# Mutating a nanobody against a Mesonia thioredoxin

The target is thiol reductase thioredoxin from Mesonia: MKINNLKSIKFSFLLFFLVNLYTLAQEKNPTADKNHTGLITQEDFRTGSTADWFIKAYDAYKPKKKVLKEIKKPIKKYHIKVFMGTWCPDSRREVPKLLKLLDDVNFKEKNLEIYSMDRSKSTENDYEEGLDIQRVPTIIFFDKNGKEVNRFVEFPQKTLEKDILKIVTEQPYKNVYAE

The starting nanobody, numbered sequentially along its chain, is: QVQLQESGGGLVMTGGSLRLSCAVSGRTFTNGAFAWFRQAPGKEREFVSGMPSNSSRTYSADSVKDRFTISRDKTKNTVYLQMNSLKPEDTAVYYCAASAIFYPNGYADPENYDYWGQGTQVTVSS

Predicted complex (target, then binder):
């Protein structure tokens, strides 16, 4: 975007409008000082206003090694979508743990999507459409054909890693709200 | 069986417009993506424009983002590419592609698309 040059009243108004339009376009790229709405990455959590609680929960999580060993191979066939709210205590607890778990098993970043939702559980581009996101965090596991296999919702039945193990090995699993 | 069938290609003068269509059959894509790629003679296949199947968001290569618009009609299960202000550099075979999974960090990578059409030729003459 280039700022044009003339300083007449009409040209100054046009320049002001163009600068405001540029600012609006910048706002849709969530580099602003707070909001993580829409598609986000682990780096976004570590470099913004979310860093303190993210890093603390990530570093504190000690998943059982035997469980991770059993997750490592079967999890590779899944695509994972995570819906969360940076305002949500359950999301602040579980999402850092999930990312630690995925890092520990070398899960490929291309197969992971994390979406931050507003308090009405919406995203700007409707990424949640058709997925029935009632609560956050929701972690949905899709097979390679794009079919949902199962989901984790809000908090675990046992532990996060034990719940994920059941999901990725296709054992019987119901999240705390299923039924 | 999934099929993608492109139509709407042809010869057009510089500055003209074309609308490409891609009829999608064999399944619905609920968590996937659609894209247009193109390949000119002697060049690698390159990303043109794409969209997730469950979102209004679109992505376009910088070279076309002000001139080309991807869209979708869910009731007709058809993906479109509206091409305006065509230039000779746009001459290529255009391919429709679909994937069962949307990859937001890899939407421009052709290896992330599972299904491909046969292609339709677009030729832009001076």
């Amino acid at each position: 975007m280039k700022i044009n040059n003339l300083k007449s009243i009409k040209f100054s108004f046009l320049l002001f409008f163009l600068v405001n339009l540029y600012t609006l376009a910048q706002e849709k790229n969530p580099t602003a000082d707070k909001n993580h709405t829409g598609l986000i990455t682990q780096e976004d959590f570590r470099t913004g206003s979310t860093a303190d609680w993210f890093i603390k929960a990530y570093d504190a999580y000690k998943p059982k090694k035997k469980v991770l060993k059993e997750i490592k191979k079967p999890i590779k066939k899944y695509h994972i979508k995570v819906f969360m709210g940076t305002w949500c205590p359950d999301s602040r607890r579980e999402v850092p743990k999930l990312l630690k778990l995925l890092d520990d098993v070398n899960f490929k970043e291309k197969n992971l999507e994390i979406y931050s939702m507003d308090r009405s559980k919406s995203t700007e581009n409707d990424y949640e459409e058709g997925l029935d996101i009632q609560r956050v965090p929701t972690i949905i596991f899709f097979d390679k054909n794009g079919k949902e296999v199962n989901r984790f919702v809000e908090f675990p039945q046992k532990t996060l890693e034990k719940d994920i193990l059941k999901i990725v090995t296709e054992q019987p699993y119901k999240n705390v709200y299923a039924e | 069986q999934v099929q993608l069938q492109e139509s709407g290609g042809g010869l057009v003068m510089t500055g003209g417009s074309l609308r490409l269509s891609c009829a999608v059959s064999g399944r619905t894509f609920t968590n996937g993506a659609f894209a247009w790629f193109r390949q000119a003679p002697g060049k690698e296949r390159e990303f043109v424009s794409g969209m997730p199947s469950n979102s209004s968001r679109t992505y376009s290569a910088d070279s076309v983002k002000d001139r080309f618009t991807i869209s979708r009609d869910k009731t007709k299960n058809t993906v479109y590419l509206q091409m305006n202000s065509l230039k000779p550099e746009d001459t290529a075979v255009y391919y429709c592609a679909a994937s069962a999974i949307f990859y937001p960090n890899g939407y421009a990578d052709p290896e992330n698309y599972d299904y491909w059409g046969q292609g339709t030729q677009v030729t832009v003459s001076s």

All structures and binding outcomes here are computed predictions, and none has been measured.

Round 1. If the binder undergoes A100P and Y103R, both in CDR3, its complex with the target is predicted to form far more readily. Tyr103 packs against target His79 and Lys110. Arg103 keeps the His79 contact and hydrogen-bonds to target Asn111 and the Lys110 backbone, as suits a long side chain rich in hydrogen-bond donors. Pro100 retains alanine's contact with target Asn145 and adds Lys144. Neither mutation can be credited alone, and the pair becomes the current lead.

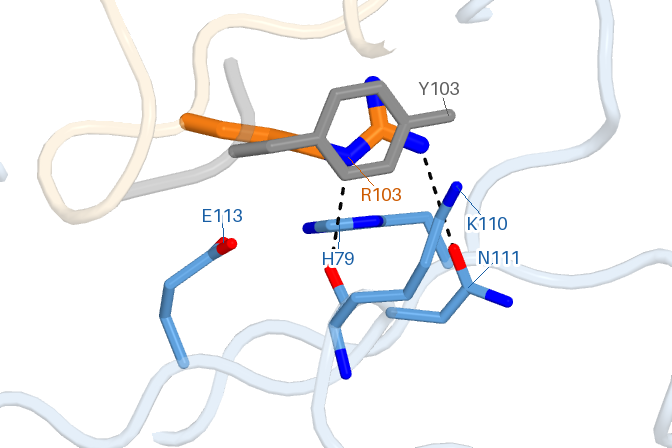
Y103R near target His79, Lys110, Asn111 and Glu113, with the old side chain gray, the new one orange and target residues blue. Dashes in these pictures mark polar contacts in a single prediction; the description keeps to bonds found in a majority of the models.

Round 2. Against the current lead, N54L in CDR2 with R103A likely loses on binding by a wide margin. No reliable docked structure emerges. Asn54 only grazes target Glu129, so losing the arginine's hydrogen bonds is the more obvious suspect, though the two effects cannot be separated.

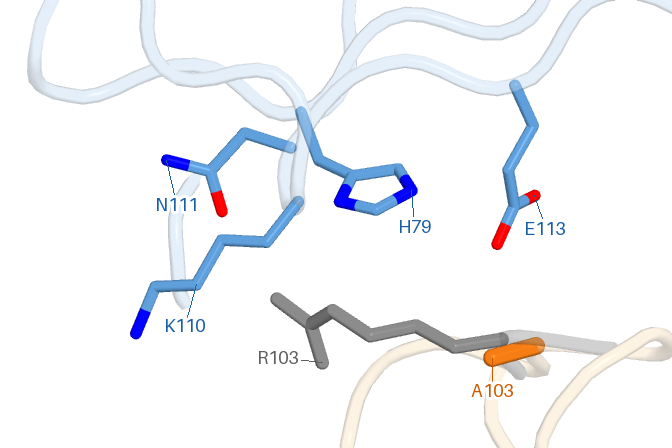
R103A near target His79, Lys110, Asn111 and Glu113.

Round 3. Our calculations indicate that R57K in CDR2 with I101L in CDR3 strongly disfavors complex formation. Lys57 keeps arginine's salt bridge to target Asp126 and its packing against Asn125, but not the hydrogen bond to Asn125. Leu101 still touches target His79 and Phe142 while trading Gly146 for Lys81, and binder Arg103 loses its bond to target Asn111. Even conservative swaps, it seems, can disturb the fit.

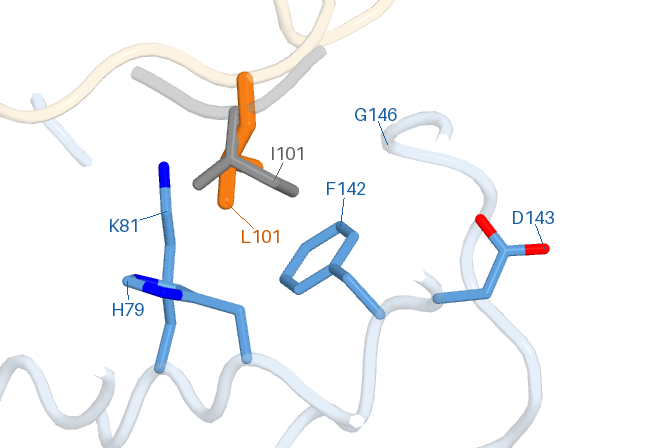
I101L near target His79, Lys81, Phe142 and Gly146.

Round 4. The variant with N31G in CDR1 and R57K is thought to be less able to bind the target. Asn31 packs against target Phe142 and hydrogen-bonds to the Gly146 backbone, whereas Gly31 makes only a backbone hydrogen bond with target Lys81. Lys57 merely rests against target Asn125. The binder shifts, gaining CDR2 contacts around target Tyr127 while its Ile101 leaves target Phe142 and Gly146, apparently a poor exchange.

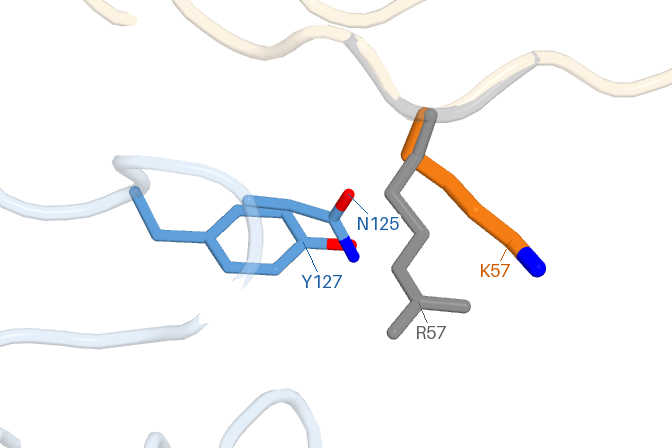
R57K near target Asn125 and Tyr127, with the old binder laid onto the new pose.

Round 5. With N31K and R103L, the complex is expected to form far less readily. The binder finds no convincing placement. Leucine cannot make arginine's side-chain hydrogen bonds, and lysine may be too long for asparagine's place beside target Phe142 and Gly146. Either could be responsible.

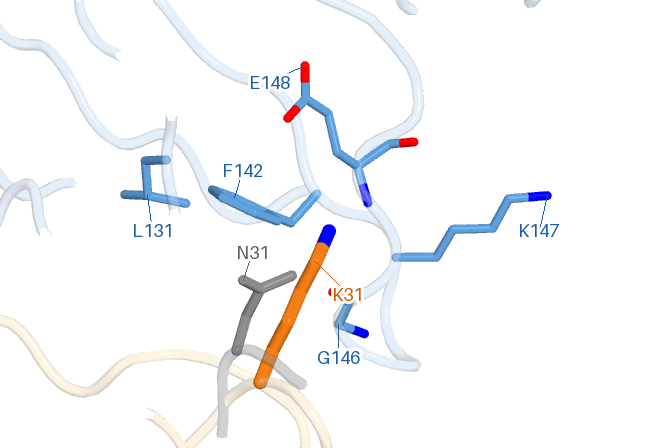
N31K laid onto the lead's pose, near target Phe142, Gly146 and Glu148.

Round 6. Against the current lead, F102I with R103S, both in CDR3, likely loses heavily on binding. In the lead, Phe102 packs against target Tyr127 and makes a backbone hydrogen bond with Lys81. Isoleucine has no aromatic ring, and serine is probably too short to reach arginine's partners. The variant's docking is too uncertain to yield contacts.

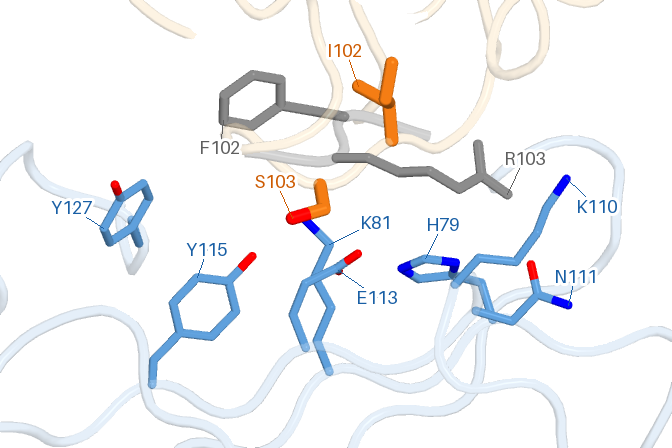
F102I and R103S laid onto the lead's pose, near target His79, Lys81, Asn111 and Tyr127.

Round 7. Calculations indicate that N31L with R57S weighs strongly against complex formation. No dependable arrangement is found. Leu31 lacks the amide that asparagine offers the target's Gly146 backbone, and Ser57 has no charge to pair with target Asp126. Both losses plausibly contribute.

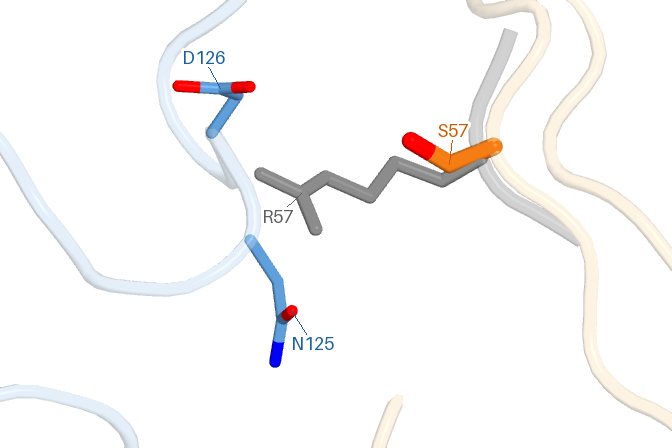
R57S laid onto the lead's pose, near target Asn125 and Asp126.

Round 8. The variant with R27Y and N31D, both in CDR1, is thought to be much less able to bind. Its placement is unresolved. In the lead, Arg27 packs against target Asn145 and hydrogen-bonds to its backbone, which tyrosine may not reproduce. Aspartate keeps asparagine's shape but lacks its side-chain donor, and its charge may sit badly near target Glu148.

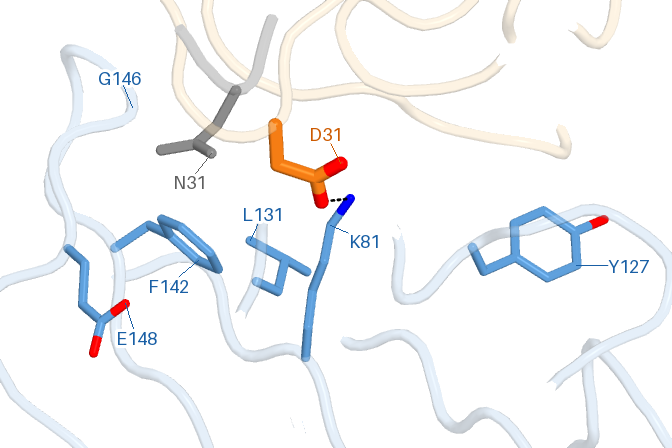
N31D near target Phe142, Gly146 and Glu148.

Round 9. If the binder undergoes F102L alone, the complex is predicted to form far less readily. No credible pose remains, and here one mutation is responsible. Leucine is hydrophobic and could in principle keep the backbone bond with target Lys81. The inference, consistent with round 6, is that this position needs the size or flat face of a ring against target Tyr127.

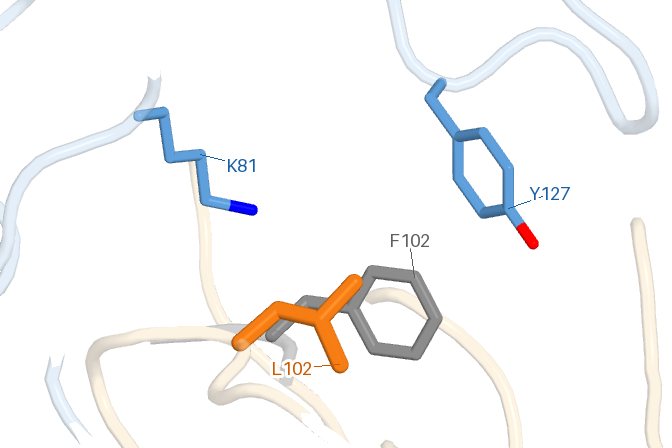
F102L laid onto the lead's pose, near target Lys81 and Tyr127.

Round 10. Against the current lead, R103N with N105V in CDR3 likely loses badly on binding. The complex cannot be modelled with confidence. Asparagine can donate hydrogen bonds but may fall short of target Lys110 and Asn111. Branched Val105 also replaces a residue that packs against target Leu39, so the cause stays ambiguous.

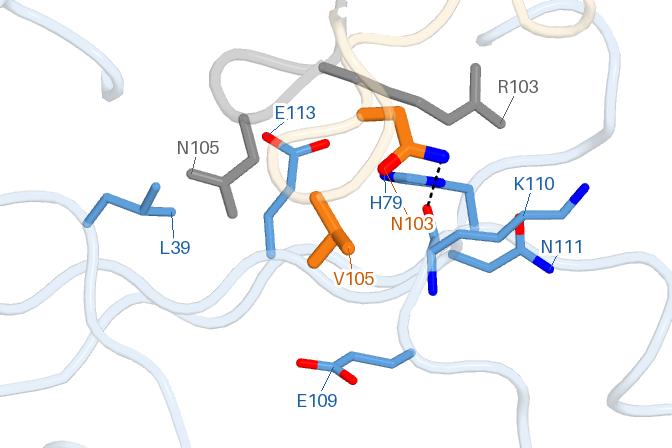
R103N and N105V near target Leu39, His79, Lys110 and Asn111.

Round 11. Our calculations indicate that S55D in CDR2 with P100R greatly disfavors complex formation. No stable docking is predicted, and charge repulsion is one possible reason. Asp55 puts a negative charge where serine hydrogen-bonds to target Glu129, while Arg100 puts a positive one where proline touches target Lys144.

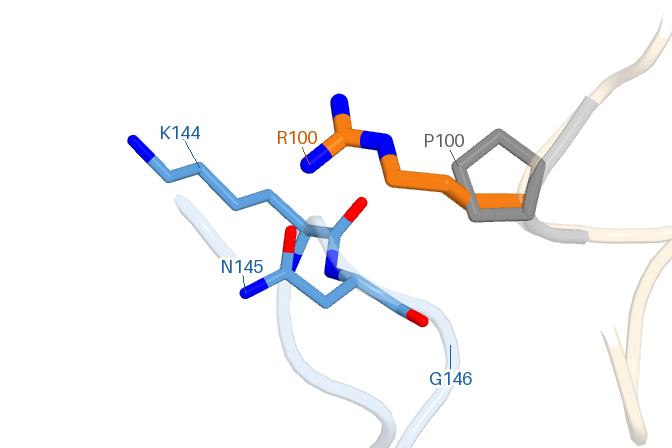
P100R laid onto the lead's pose, near target Lys144, Asn145 and Gly146.

Round 12. The Y107K variant, altered in CDR3, is thought to be better able to bind the target. Neither tyrosine nor lysine touches the target consistently, so the contacts do not explain the gain. This variant becomes the current lead.

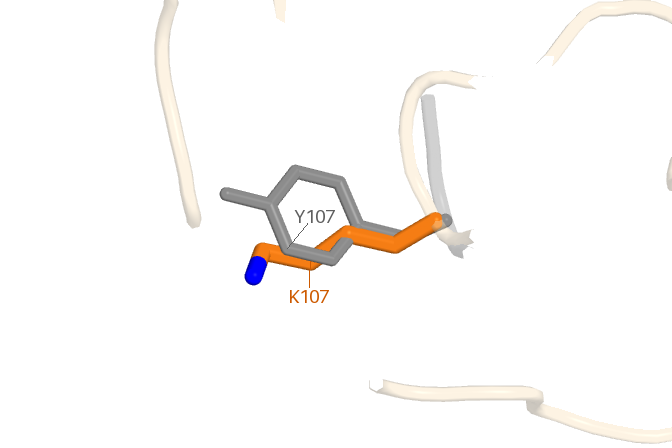
Y107K, with no target residue close enough to draw.

Round 13. With P100L and P104A, both in CDR3, the complex is expected to form more readily. Leu100 keeps proline's contact with target Asn145 but leaves Lys144. Ala104 still packs against target Leu39, Tyr115 and Tyr127, and both it and binder Asn105 gain backbone hydrogen bonds with target Glu113. Replacing proline frees a backbone NH, which may permit this pairing, although neither mutation is tested alone. Binder Arg57 loses its salt bridge to target Asp126, yet the pair is carried forward as the current lead.

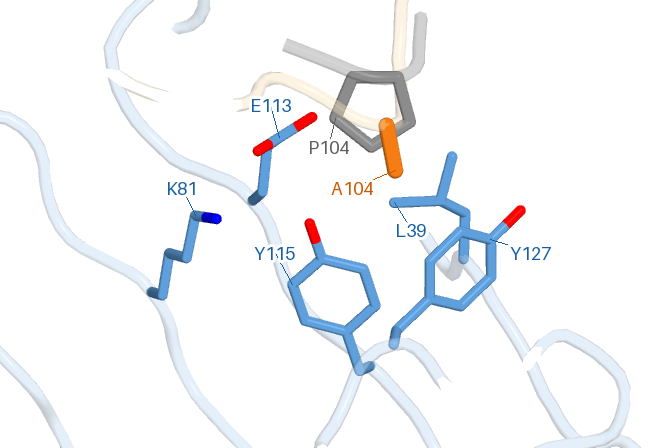
P104A near target Leu39, Glu113, Tyr115 and Tyr127.

Round 14. Against the current lead, R103I likely loses on binding. Arg103 now hydrogen-bonds to target His79, Asn111 and the Lys110 backbone, while isoleucine keeps only the packing against His79. This single mutation suggests that a modest hydrophobic contact cannot replace those bonds.

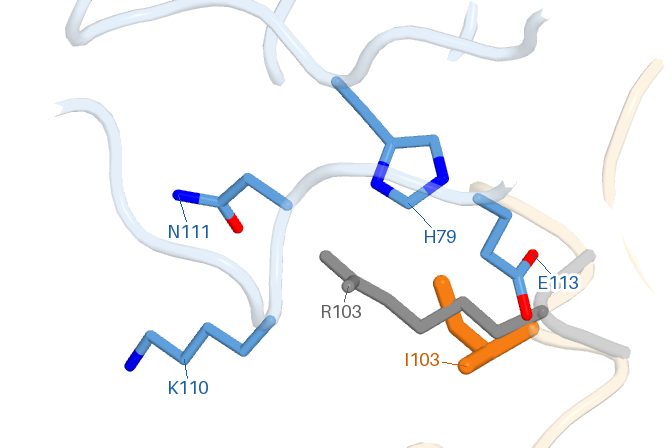
R103I near target His79, Lys110 and Asn111.

Round 15. Calculations indicate that N54R with R103F is roughly neutral toward complex formation. Phe103 gives up arginine's hydrogen bonds but packs broadly against target His79, Lys81 and Lys110 through Glu113. Arg54 keeps asparagine's contact with target Gly130, bonds to its backbone and reaches Leu131, while binder Arg57 regains target Asp126. These gains may offset the lost bonds, but the tie does not show that phenylalanine alone equals arginine. The current lead stays.

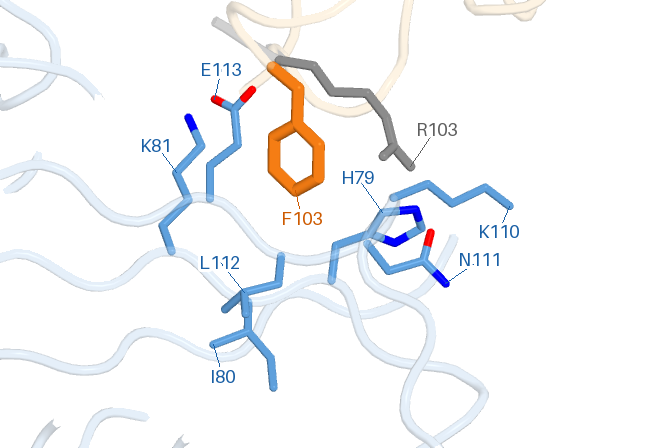
R103F near target His79, Lys81, Lys110, Asn111, Leu112 and Glu113.

The best design overall comes from round 13. It differs from the start by A100L, Y103R, P104A and Y107K, and is predicted to bind far better, with a confidently modelled interface.

Its sequence is: QVQLQESGGGLVMTGGSLRLSCAVSGRTFTNGAFAWFRQAPGKEREFVSGMPSNSSRTYSADSVKDRFTISRDKTKNTVYLQMNSLKPEDTAVYYCAASLIFRANGKADPENYDYWGQGTQVTVSS

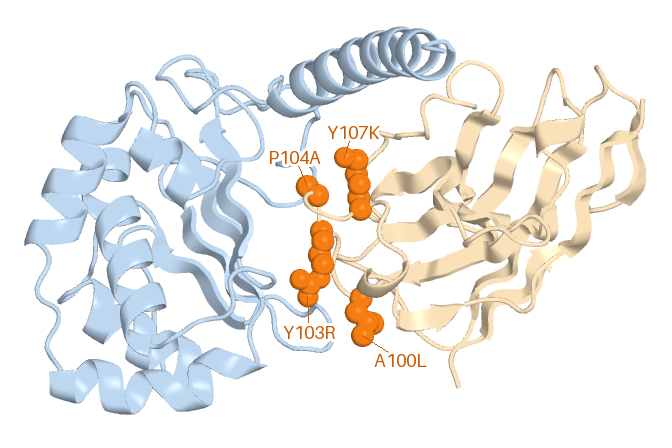
The final complex, with the target pale blue, the binder pale orange and side chains that differ from the start as orange spheres.

The predictions favor an interface carried mainly by CDR3. The clearest preferences are an aromatic Phe102 against target Tyr127 and a long, hydrogen-bonding Arg103 reaching target His79, Lys110 and Asn111. Around them, the favored design has hydrophobic Leu100 on target Asn145, Ile101 on target His79 and Gly146, and a small Ala104, with backbone bonds from binder positions 104 and 105 to target Glu113. Lysine is preferred to tyrosine at binder position 107, for reasons unknown.

Polar support comes from binder Asn31 at target Gly146, binder Ser55 at target Glu129 and binder Arg57 at target Asn125, though these positions are only changed in pairs. The predictions argue against aliphatic residues at binder position 102, against short or aliphatic ones at 103 and, more tentatively, against placing like charges beside target Glu129 or Lys144.